# Lecture Notes: Reshaping a Nanobody Surface Against Hemerythrin

The target was hemerythrin from Cyanophyceae; the sequence shown may be one domain of it.

Target sequence: MATWNESLKIGVPLIDVQHQQLFDQMDLLVDSIRNKKDFKQIKNILHFLKMYVANHFGYEEQCMHLYKCPMAGQNQLAHLYFNKRLTEIEVLVDSAQSLDHVADKVSQELIHWFVNHVRGIDSNLGPCAQPTG

Starting nanobody, the binder: QVQLQESGGGLVQPGGSLRLSCAASGSISSIDAIGWYRQAPGKQRELVAAILDERLKYYADSVKGRFTISRDNAKNTVYLQMNSLKPEDTAVYYCTADDFGDNLRYWGQGTQVTVSS

This is the structural model for those sequences.
């Protein structure tokens, strides 16, 4: 089941692409754990997710800083929270005897949170930045 | 419900110091971050500093090196030490608490900080 849908678009094309890719990678992580893929495959997906998250958050934060968005600080704080949760998931993957609960944790604590983050904070980036045709 | 009680605001000369305190009570087990926003006349609210834990802190560029946020877990109190204060720091400072899991933010009533000669 794909988490991404058109209602999550914020109207900033590159950010929308990055958001879709992040949701696709988190869905892949959940699916890979539930389908009992080998440990190396799951760690590779998680590694890619961490790198992509860092690049996406950096880009988004630069945009909000450049356009002096009033949500810029709030956005950075939310990103610190997400990175903390992502690191906790990584530790669980490294130490777990069973990954059944890890998939639920990713779904509830990363995916659900990120949906709310996009709708509540990132959606302000479009109005803050002038659209270009 | 979370209740936030601020103290420590006041009038100070440029270059002076103040320490703001924010005591949190109520249903605080779900709070992920406590921090400070400020709003100067005619300006939008700005997140000044926040703490998730002693290793994860946020500071606005305008206050880095001058402000320090810290937490006393025994008292459920967060402090903002404000040094080398400038007239530009004049604002109402609001304590906030964020529950990121439920996407909730709680606000204190604010305390005035005025920096003038």
């Amino acid at each position: 089941m794909a988490t991404w849908n058109e209602s999550l678009k914020i109207g900033v094309p590159l950010i929308d692409v990055q958001h879709q890719q992040l949701f696709d990678q988190m869905d892949l992580l959940v699916d890979s754990i539930r389908n009992k893929k080998d440990f190396k495959q799951i760690k590779n997906i998680l590694h890619f997710l961490k790198m992509y998250v860092a690049n996406h958050f950096g880009y988004e934060e630069q945009c909000m800083h450049l356009y002096k968005c009033p949500m810029a600080g709030q956005n950075q704080l939310a990103h610190l929270y997400f990175n903390k949760r992502l690191t906790e998931i990584e530790v669980l993957v490294d130490s777990a005897q069973s990954l059944d609960h890890v998939a639920d944790k990713v779904s509830q604590e990363l995916i659900h949170w990120f949906v709310n983050h996009v709708r509540g904070i990132d959606s302000n980036l479009g109005p803050c930045a002038q659209p270009t045709g | 419900q979370v209740q936030l009680q601020e103290s420590g605001g006041g009038l100070v000369q440029p270059g002076g110091s103040l320490r703001l305190s924010c005591a949190a009570s109520g249903s605080i087990s779900s709070i992920d971050a406590i921090g400070w926003y400020r709003q100067a006349p005619g300006k939008q609210r700005e997140l000044v500093a926040a703490i998730l834990d002693e290793r994860l802190k946020y500071y606005a560029d305008s206050v880095k090196g001058r402000f320090t946020i810290s937490r006393d877990n025994a008292k459920n109190t967060v402090y903002l030490q404000m040094n080398s204060l400038k007239p530009e720091d004049t604002a109402v400072y609001y304590c906030t608490a964020d529950d990121f899991g439920d996407n909730l933010r709680y606000w204190g009533q604010g305390t005035q900080v005025t920096v003038s000669s």

Residues are numbered sequentially along each chain. No binding was ever measured here: the structures and the outcomes alike are a model's predictions.

## 1. Positions 52 and 58

Swapping in tyrosine in place of Leu52 and histidine in place of Tyr58, both in CDR2, was predicted to leave a much weaker binder than the working design, which at this point was the starting nanobody. Leu52 had rested against the target's Leu77, Leu80 and Tyr81, and Tyr58 against its Gly73 and Gln76. The model settled on no reliable arrangement for the variant, so its new contacts cannot be read. Perhaps a greasy patch suited leucine better than the more polar tyrosine. The working design stayed as it was.

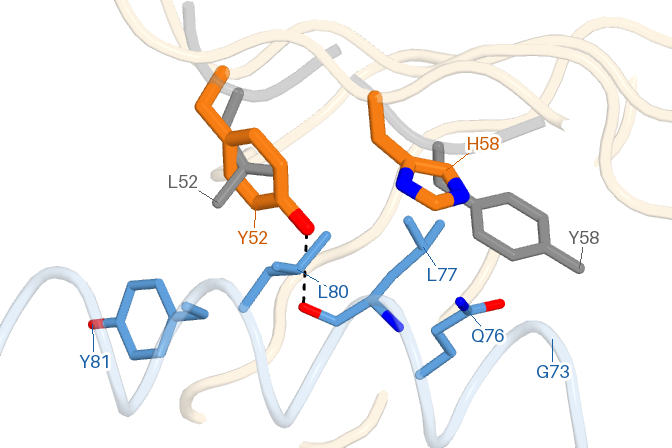
Tyrosine in place of Leu52 and histidine in place of Tyr58, with the old side chains in gray, the new ones in orange and target residues including Leu77, Leu80 and Tyr81 in blue. Only one of the repeated predictions is pictured each time, with dashes for its possible hydrogen bonds; a bond that most other predictions lack is treated as absent in the text.

## 2. Positions 50 and 58

Threonine in place of Ala50 and arginine in place of Tyr58, when compared with the working design, were predicted to produce much looser binding. Ala50, in CDR2, had touched the target's Leu77, while Tyr58 had covered Gly73 and Gln76. Again the variant gave no dependable interface. A charged arginine may fit this largely uncharged spot poorly, but the two substitutions were not separated. Neither was kept.

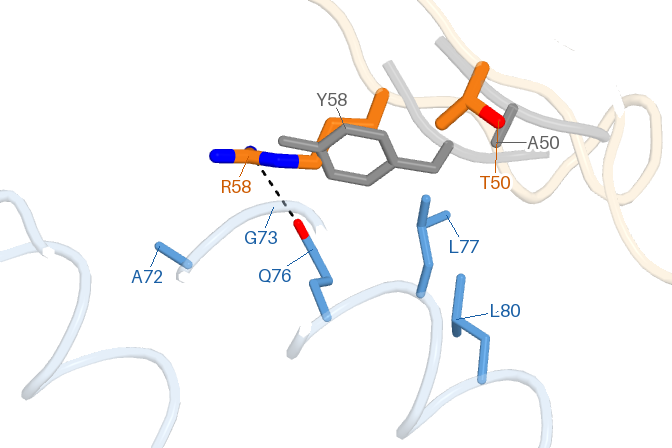
Threonine in place of Ala50 and arginine in place of Tyr58, near target residues Gly73, Gln76 and Leu77.

## 3. Positions 100, 101 and 102

The binder with methionine in place of Phe100, leucine in place of Gly101 and glutamate in place of Asp102, all in CDR3, was predicted to be a stronger binder than the working design. Met100 held the contacts Phe100 had made with the target's Leu77, Ala78 and Tyr81, and its backbone added a hydrogen bond to Trp113. Gly101 had made only slight contact with Tyr81; Leu101 reached Glu109, His112 and Trp113. Glu102 only grazed His112. The added greasy surface at position 101 probably helped, though the three changes came together. All three were carried forward.

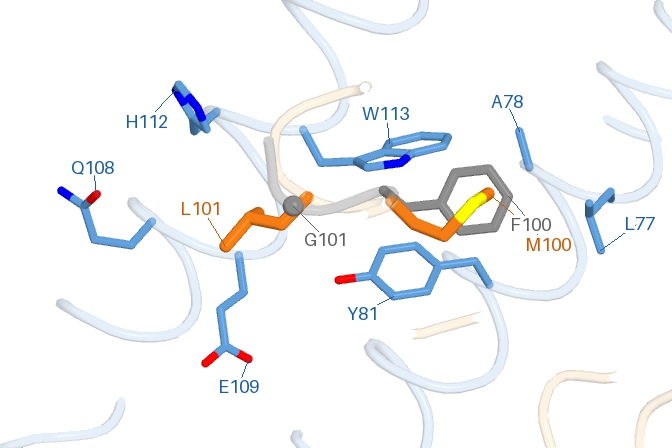
Methionine in place of Phe100 and leucine in place of Gly101, near target residues Leu77, Tyr81, His112 and Trp113.

## 4. Positions 52 and 101

Swapping in phenylalanine in place of Leu52 and valine in place of Leu101 was predicted to leave a much weaker binder. Phe52 kept all three of the leucine's partners on the target: Leu77, Leu80 and Tyr81. Val101, however, lost Glu109, His112 and Trp113, keeping only a light touch on Tyr81. Asp53 also lost its salt bridge with the target's Lys84. Valine's shorter side chain may have been too small to fill the leucine's place. The working design was unchanged.

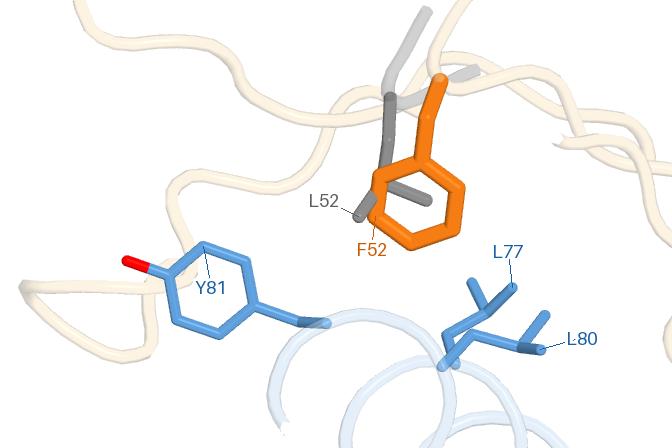
Phenylalanine in place of Leu52, near target residues Leu77, Leu80 and Tyr81.

## 5. Positions 56 and 58

Arginine in place of Leu56 and glutamate in place of Tyr58, when compared with the working design, were predicted to produce much looser binding. Arg56, in CDR2, still lay against the target's Lys84, as the leucine had, but this set two positive charges side by side. Glu58 kept Gln76 and lost Gly73, and the framework residue Leu47 lost Leu77. Like charges at Lys84 are one plausible cost. Both substitutions were dropped.

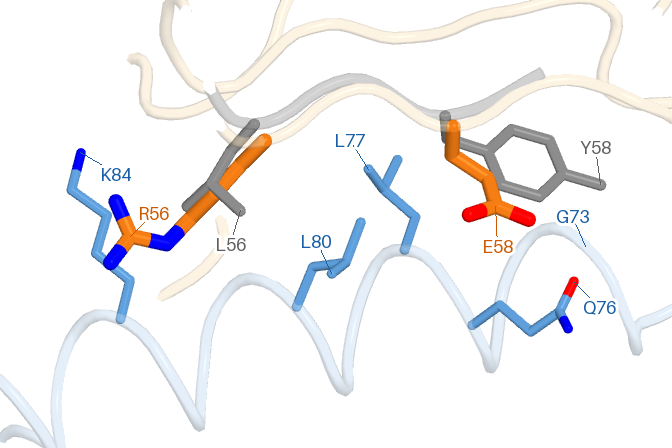
Arginine in place of Leu56 and glutamate in place of Tyr58, near target residues Gly73, Gln76 and Lys84.

## 6. Positions 32, 52 and 53

The binder with asparagine in place of Asp32 in CDR1, and glutamate in place of both Leu52 and Asp53 in CDR2, was predicted to be a much weaker binder than the working design. Glu52 formed a salt bridge with the target's Lys84, and the binder's own Glu54 formed another. Yet Glu52 gave up Leu77, Leu80 and Tyr81, Asn32 made less of Tyr81, and Glu53 found no lasting partner. The likely lesson is that new charge pairs did not repay the lost greasy contact. None of the three was kept.

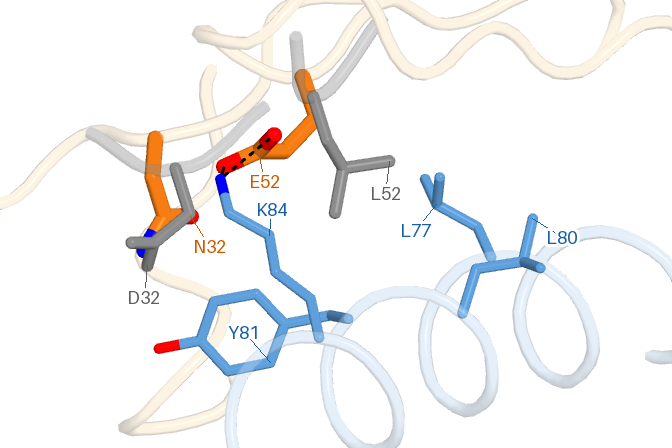
Glutamate in place of Leu52 and asparagine in place of Asp32, near target residues Leu77, Leu80, Tyr81 and Lys84.

## 7. Positions 52 and 101

Swapping in aspartate in place of Leu52 and phenylalanine in place of Leu101 was predicted to leave a much weaker binder. The two leucines had covered separate parts of the target: Leu52 the patch of Leu77, Leu80 and Tyr81, and Leu101 that of Glu109, His112 and Trp113. The model offered no trustworthy placement for the variant. A charged aspartate among greasy residues is a reasonable suspect, but phenylalanine's share is unknown. The working design stood.

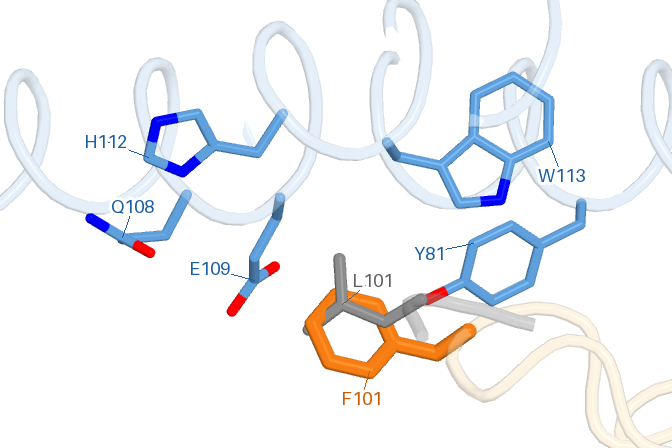
Phenylalanine in place of Leu101, near target residues Glu109, His112 and Trp113.

## 8. Positions 32, 56 and 103

Leucine in place of Asp32, asparagine in place of Leu56 and arginine in place of Asn103, when compared with the working design, were predicted to produce much looser binding. Asp32 had leaned on the target's Tyr81 and Leu56 on its Lys84, while Asn103, in CDR3, had only brushed Asn116 and Gly120. No reliable interface emerged, so the contacts do not show which change mattered. All three were set aside.

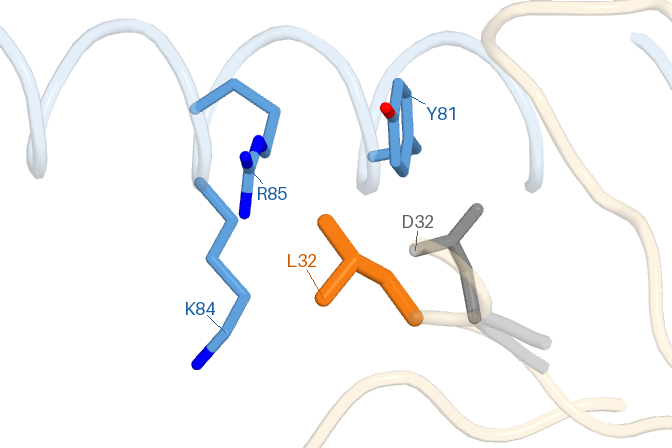
Leucine in place of Asp32, near target residues Tyr81, Lys84 and Arg85.

## 9. Positions 52 and 56

The binder with valine in place of Leu52 and alanine in place of Leu56 was predicted to be a weaker binder than the working design, though not drastically so. Val52 exchanged the target's Leu77, Leu80 and Tyr81 for Lys84, and Ala56 exchanged Lys84 for Leu80. In CDR3, Met100 lost Ala78 and Leu101 lost His112. Asp32 gained a salt bridge with Arg85, and Asp61 a hydrogen bond to His65. Smaller side chains probably covered less greasy surface than these polar gains could offset. Neither change was adopted.

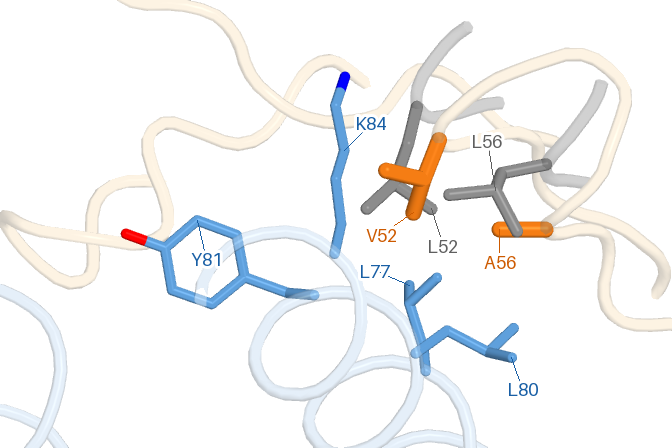
Valine in place of Leu52 and alanine in place of Leu56, near target residues Leu77, Leu80, Tyr81 and Lys84.

## 10. Positions 32 and 98

Swapping in asparagine in place of both Asp32 in CDR1 and Asp98 in CDR3 was predicted to leave a stronger binder. Asn32 kept the contact with the target's Tyr81, whereas Asn98 had no steady partner, its aspartate having only skimmed Leu77. Elsewhere, Tyr37 gained a hydrogen bond to Gln74, Leu56 reached Leu80 and Glu102 settled against His112. Removing two negative charges may have eased the fit, but the contacts at the changed positions explain little. Both asparagines were carried forward.

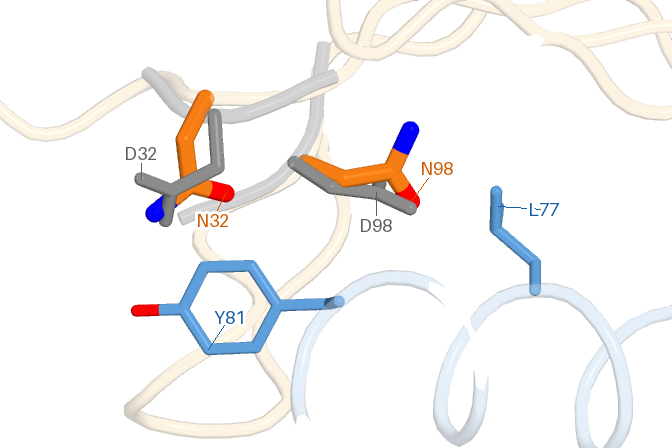
Asparagine in place of Asp32 and of Asp98, near target residues Leu77 and Tyr81.

## 11. Positions 53 and 100

Lysine in place of Asp53 and leucine in place of Met100, when compared with the working design, were predicted to produce tighter binding. The salt bridge from Asp53 to the target's Lys84 was gone, and Lys53 made no steady contact. The binder's Glu54 instead lay against Lys84 and formed a salt bridge with Arg85, despite sitting near the like-charged Glu88. Leu100 kept Leu77, Tyr81 and the backbone hydrogen bond to Trp113, but gave up Ala78. Glu54's new partners may have made up for the lost bridge. Both substitutions were carried forward.

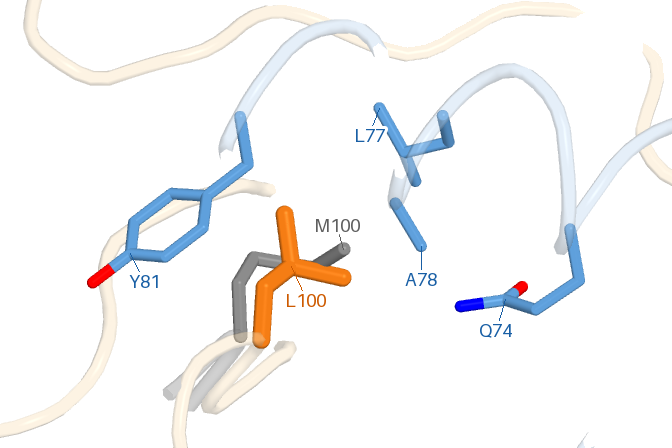
Leucine in place of Met100, near target residues Leu77, Ala78 and Tyr81.

## 12. Positions 52, 54 and 56

The binder with phenylalanine in place of Leu52, methionine in place of Glu54 and serine in place of Leu56 was predicted to be a much weaker binder than the working design. Leu52 had covered the target's Leu80 and Tyr81, Glu54 had paired with Arg85, and Leu56 had touched Leu80 and Lys84. The variant had no dependable pose. Methionine cannot form a salt bridge and serine offers little greasy surface, so either loss may have contributed. The working design was retained.

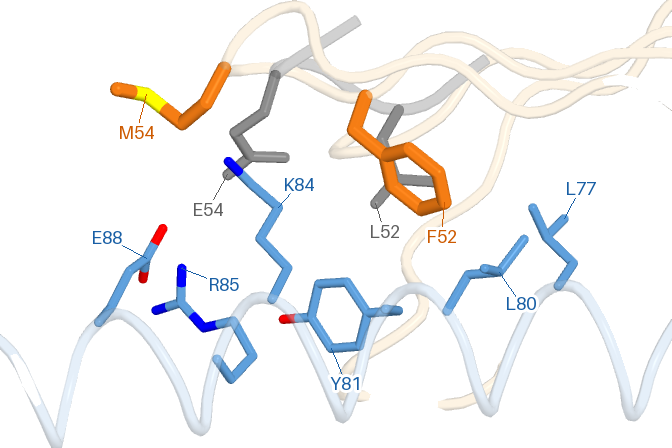
Phenylalanine in place of Leu52 and methionine in place of Glu54, near target residues Leu80, Tyr81, Lys84 and Arg85.

## 13. Positions 101 and 103

Swapping in threonine in place of Leu101 and valine in place of Asn103 was predicted to leave a much weaker binder. By now Leu101 touched the target's Tyr81, Glu109, His112 and Trp113, with a backbone hydrogen bond to Asn116, and Asn103 lay against Ile121. The model found no settled interface for the variant. Threonine is smaller and more polar than leucine, which probably suited this spot less. Neither change was kept.

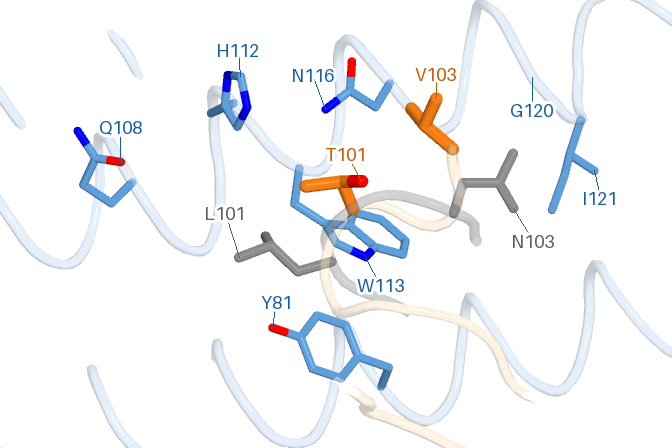
Threonine in place of Leu101 and valine in place of Asn103, near target residues His112, Trp113, Asn116 and Ile121.

## 14. Positions 56, 58 and 100

Phenylalanine in place of both Leu56 and Tyr58, and tryptophan in place of Leu100, when compared with the working design, were predicted to produce much looser binding. Leu56 had met the target's Leu80 and Lys84, Tyr58 its Gly73 and Gln76, and Leu100 its Leu77 and Tyr81. With no reliable pose, the blame cannot be divided. Tryptophan's bulk may have been too much for the leucine's place. All three were discarded.

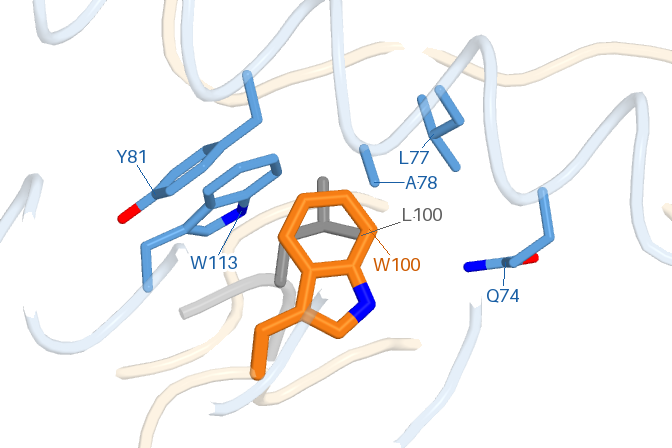
Tryptophan in place of Leu100, laid onto the earlier design's pose, near target residues Leu77, Tyr81 and Trp113.

## 15. Positions 100 and 102

The binder with valine in place of Leu100 and arginine in place of Glu102 was predicted to be a much weaker binder than the working design. Leu100 had covered the target's Leu77 and Tyr81, and Glu102 had lain against His112 with a hydrogen bond to it. No trustworthy interface was predicted. Arginine reversed the charge beside His112, a possible cause, while valine offered less surface. The working design did not change.

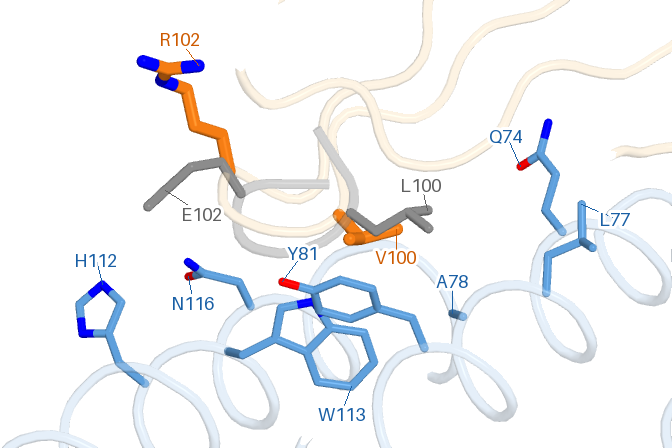
Valine in place of Leu100 and arginine in place of Glu102, near target residues Leu77, Tyr81 and His112.

## 16. Positions 100 and 101

Swapping in phenylalanine in place of Leu100 and alanine in place of Leu101 was predicted to leave a much weaker binder. Phe100 kept the target's Leu77 and Tyr81, regained Ala78 and preserved the backbone hydrogen bond to Trp113. Ala101 merely skimmed Tyr81, Trp113 and Asn116, and Glu102 lost His112 altogether. Alanine's small side chain probably left much of the leucine's surface uncovered. Both leucines remained.

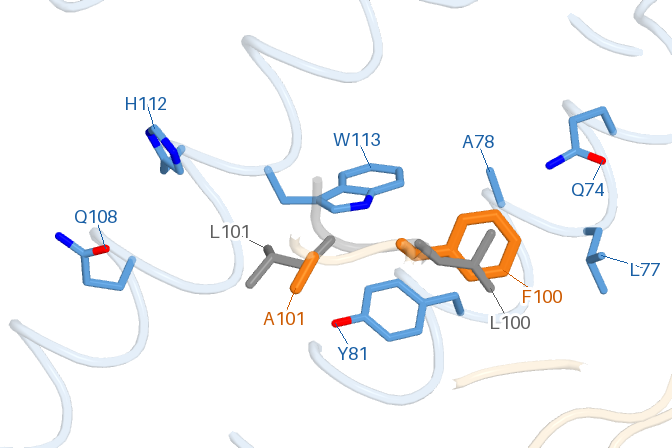
Phenylalanine in place of Leu100 and alanine in place of Leu101, near target residues Leu77, Ala78, His112 and Trp113.

## 17. Positions 57, 101 and 102

Methionine in place of Lys57, alanine in place of Leu101 and glutamine in place of Glu102, when compared with the working design, were predicted to produce much looser binding. Met57, in CDR2, grazed the target's Leu80 just as the lysine had. Ala101 kept only Tyr81, and Gln102 lost His112. Asn98, which had come to hydrogen-bond with Gln74, lost that bond too. Less greasy surface at position 101 is again a likely factor, though not an isolated one. None of the changes was kept.

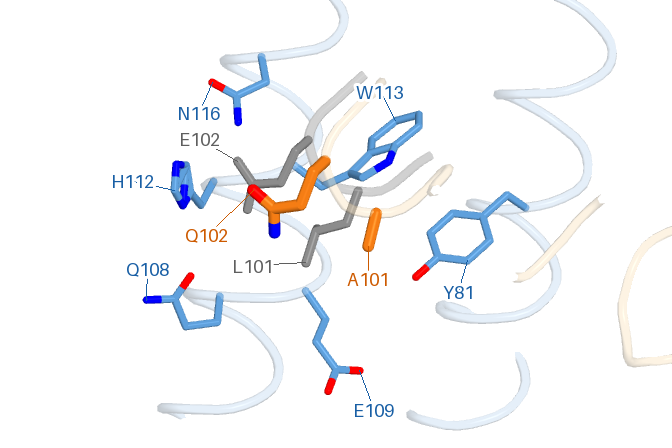
Alanine in place of Leu101 and glutamine in place of Glu102, near target residues Tyr81, Glu109, His112 and Trp113.

## 18. Positions 57, 58 and 105

The binder with isoleucine in place of Lys57, leucine in place of Tyr58 and tyrosine in place of Arg105 was predicted to be a weaker binder than the working design, by a plain rather than a large margin. Ile57 still only grazed the target's Leu80, and Tyr105, in CDR3, kept the arginine's contact with Gln74. Leu58 kept Gln76 but traded Gly73 for Leu77. The hydrogen bonds from Tyr37 and Asn98 to Gln74 disappeared, which may account for part of the drop. The working design stood.

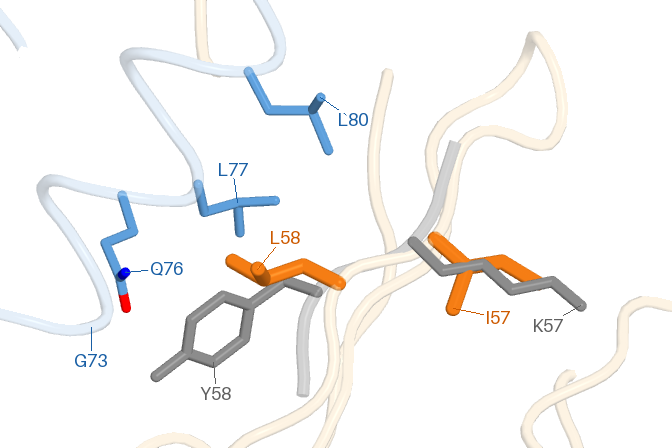
Leucine in place of Tyr58 and isoleucine in place of Lys57, near target residues Gly73, Gln76, Leu77 and Leu80.

## The overall best

The strongest design by prediction was the one formed in variant 11, carrying Asn32, Lys53, Asn98, Leu100, Leu101 and Glu102. It was predicted to bind far better than the starting nanobody.

Final nanobody: QVQLQESGGGLVQPGGSLRLSCAASGSISSINAIGWYRQAPGKQRELVAAILKERLKYYADSVKGRFTISRDNAKNTVYLQMNSLKPEDTAVYYCTANDLLENLRYWGQGTQVTVSS

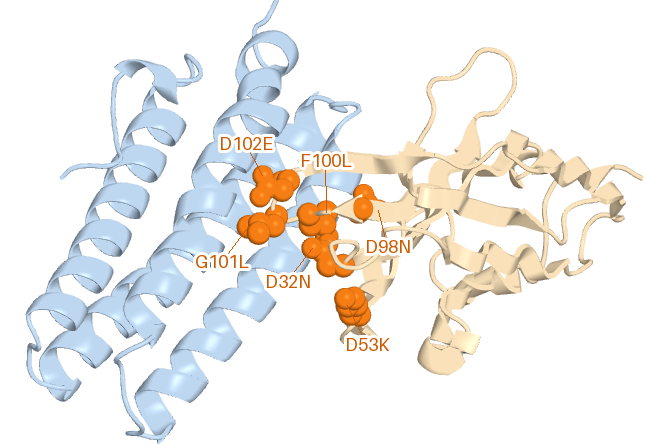
The whole final complex, with the target in pale blue, the binder in pale orange and the side chains that differ from the start as orange spheres.

## What this target wants from a binder

The predictions favor a greasy core with selective polar contacts around it. Most substitutions were tested in company, so these lessons are tendencies, not proofs.

Leucine is favored at binder positions 52, 100 and 101, against the target's Leu77, Leu80, Tyr81, His112 and Trp113. At 52, aromatic, acidic and smaller replacements all came with weaker predictions. At 101, valine, phenylalanine, threonine and alanine did too, so neither shrinking the side chain nor making it aromatic looks promising. At 100, methionine served for a time, but leucine was part of the better design. Leucine also looks best at 56, where charged, polar, small and aromatic replacements all appeared in weaker variants.

Tyrosine is favored at 58, beside Gly73 and Gln76; no replacement tried there accompanied a gain. Glutamate is favored at 102, near His112, and at 54, where it can pair with Arg85. Asparagine at 32 and 98 came with a gain, though their separate shares are unknown.

The predictions advise against trading greasy contact for charge at position 52, placing positive charge against Lys84 from position 56, and trimming Leu101. They also caution against judging a design by one salt bridge: the one from Asp53 was lost in a variant predicted to bind better.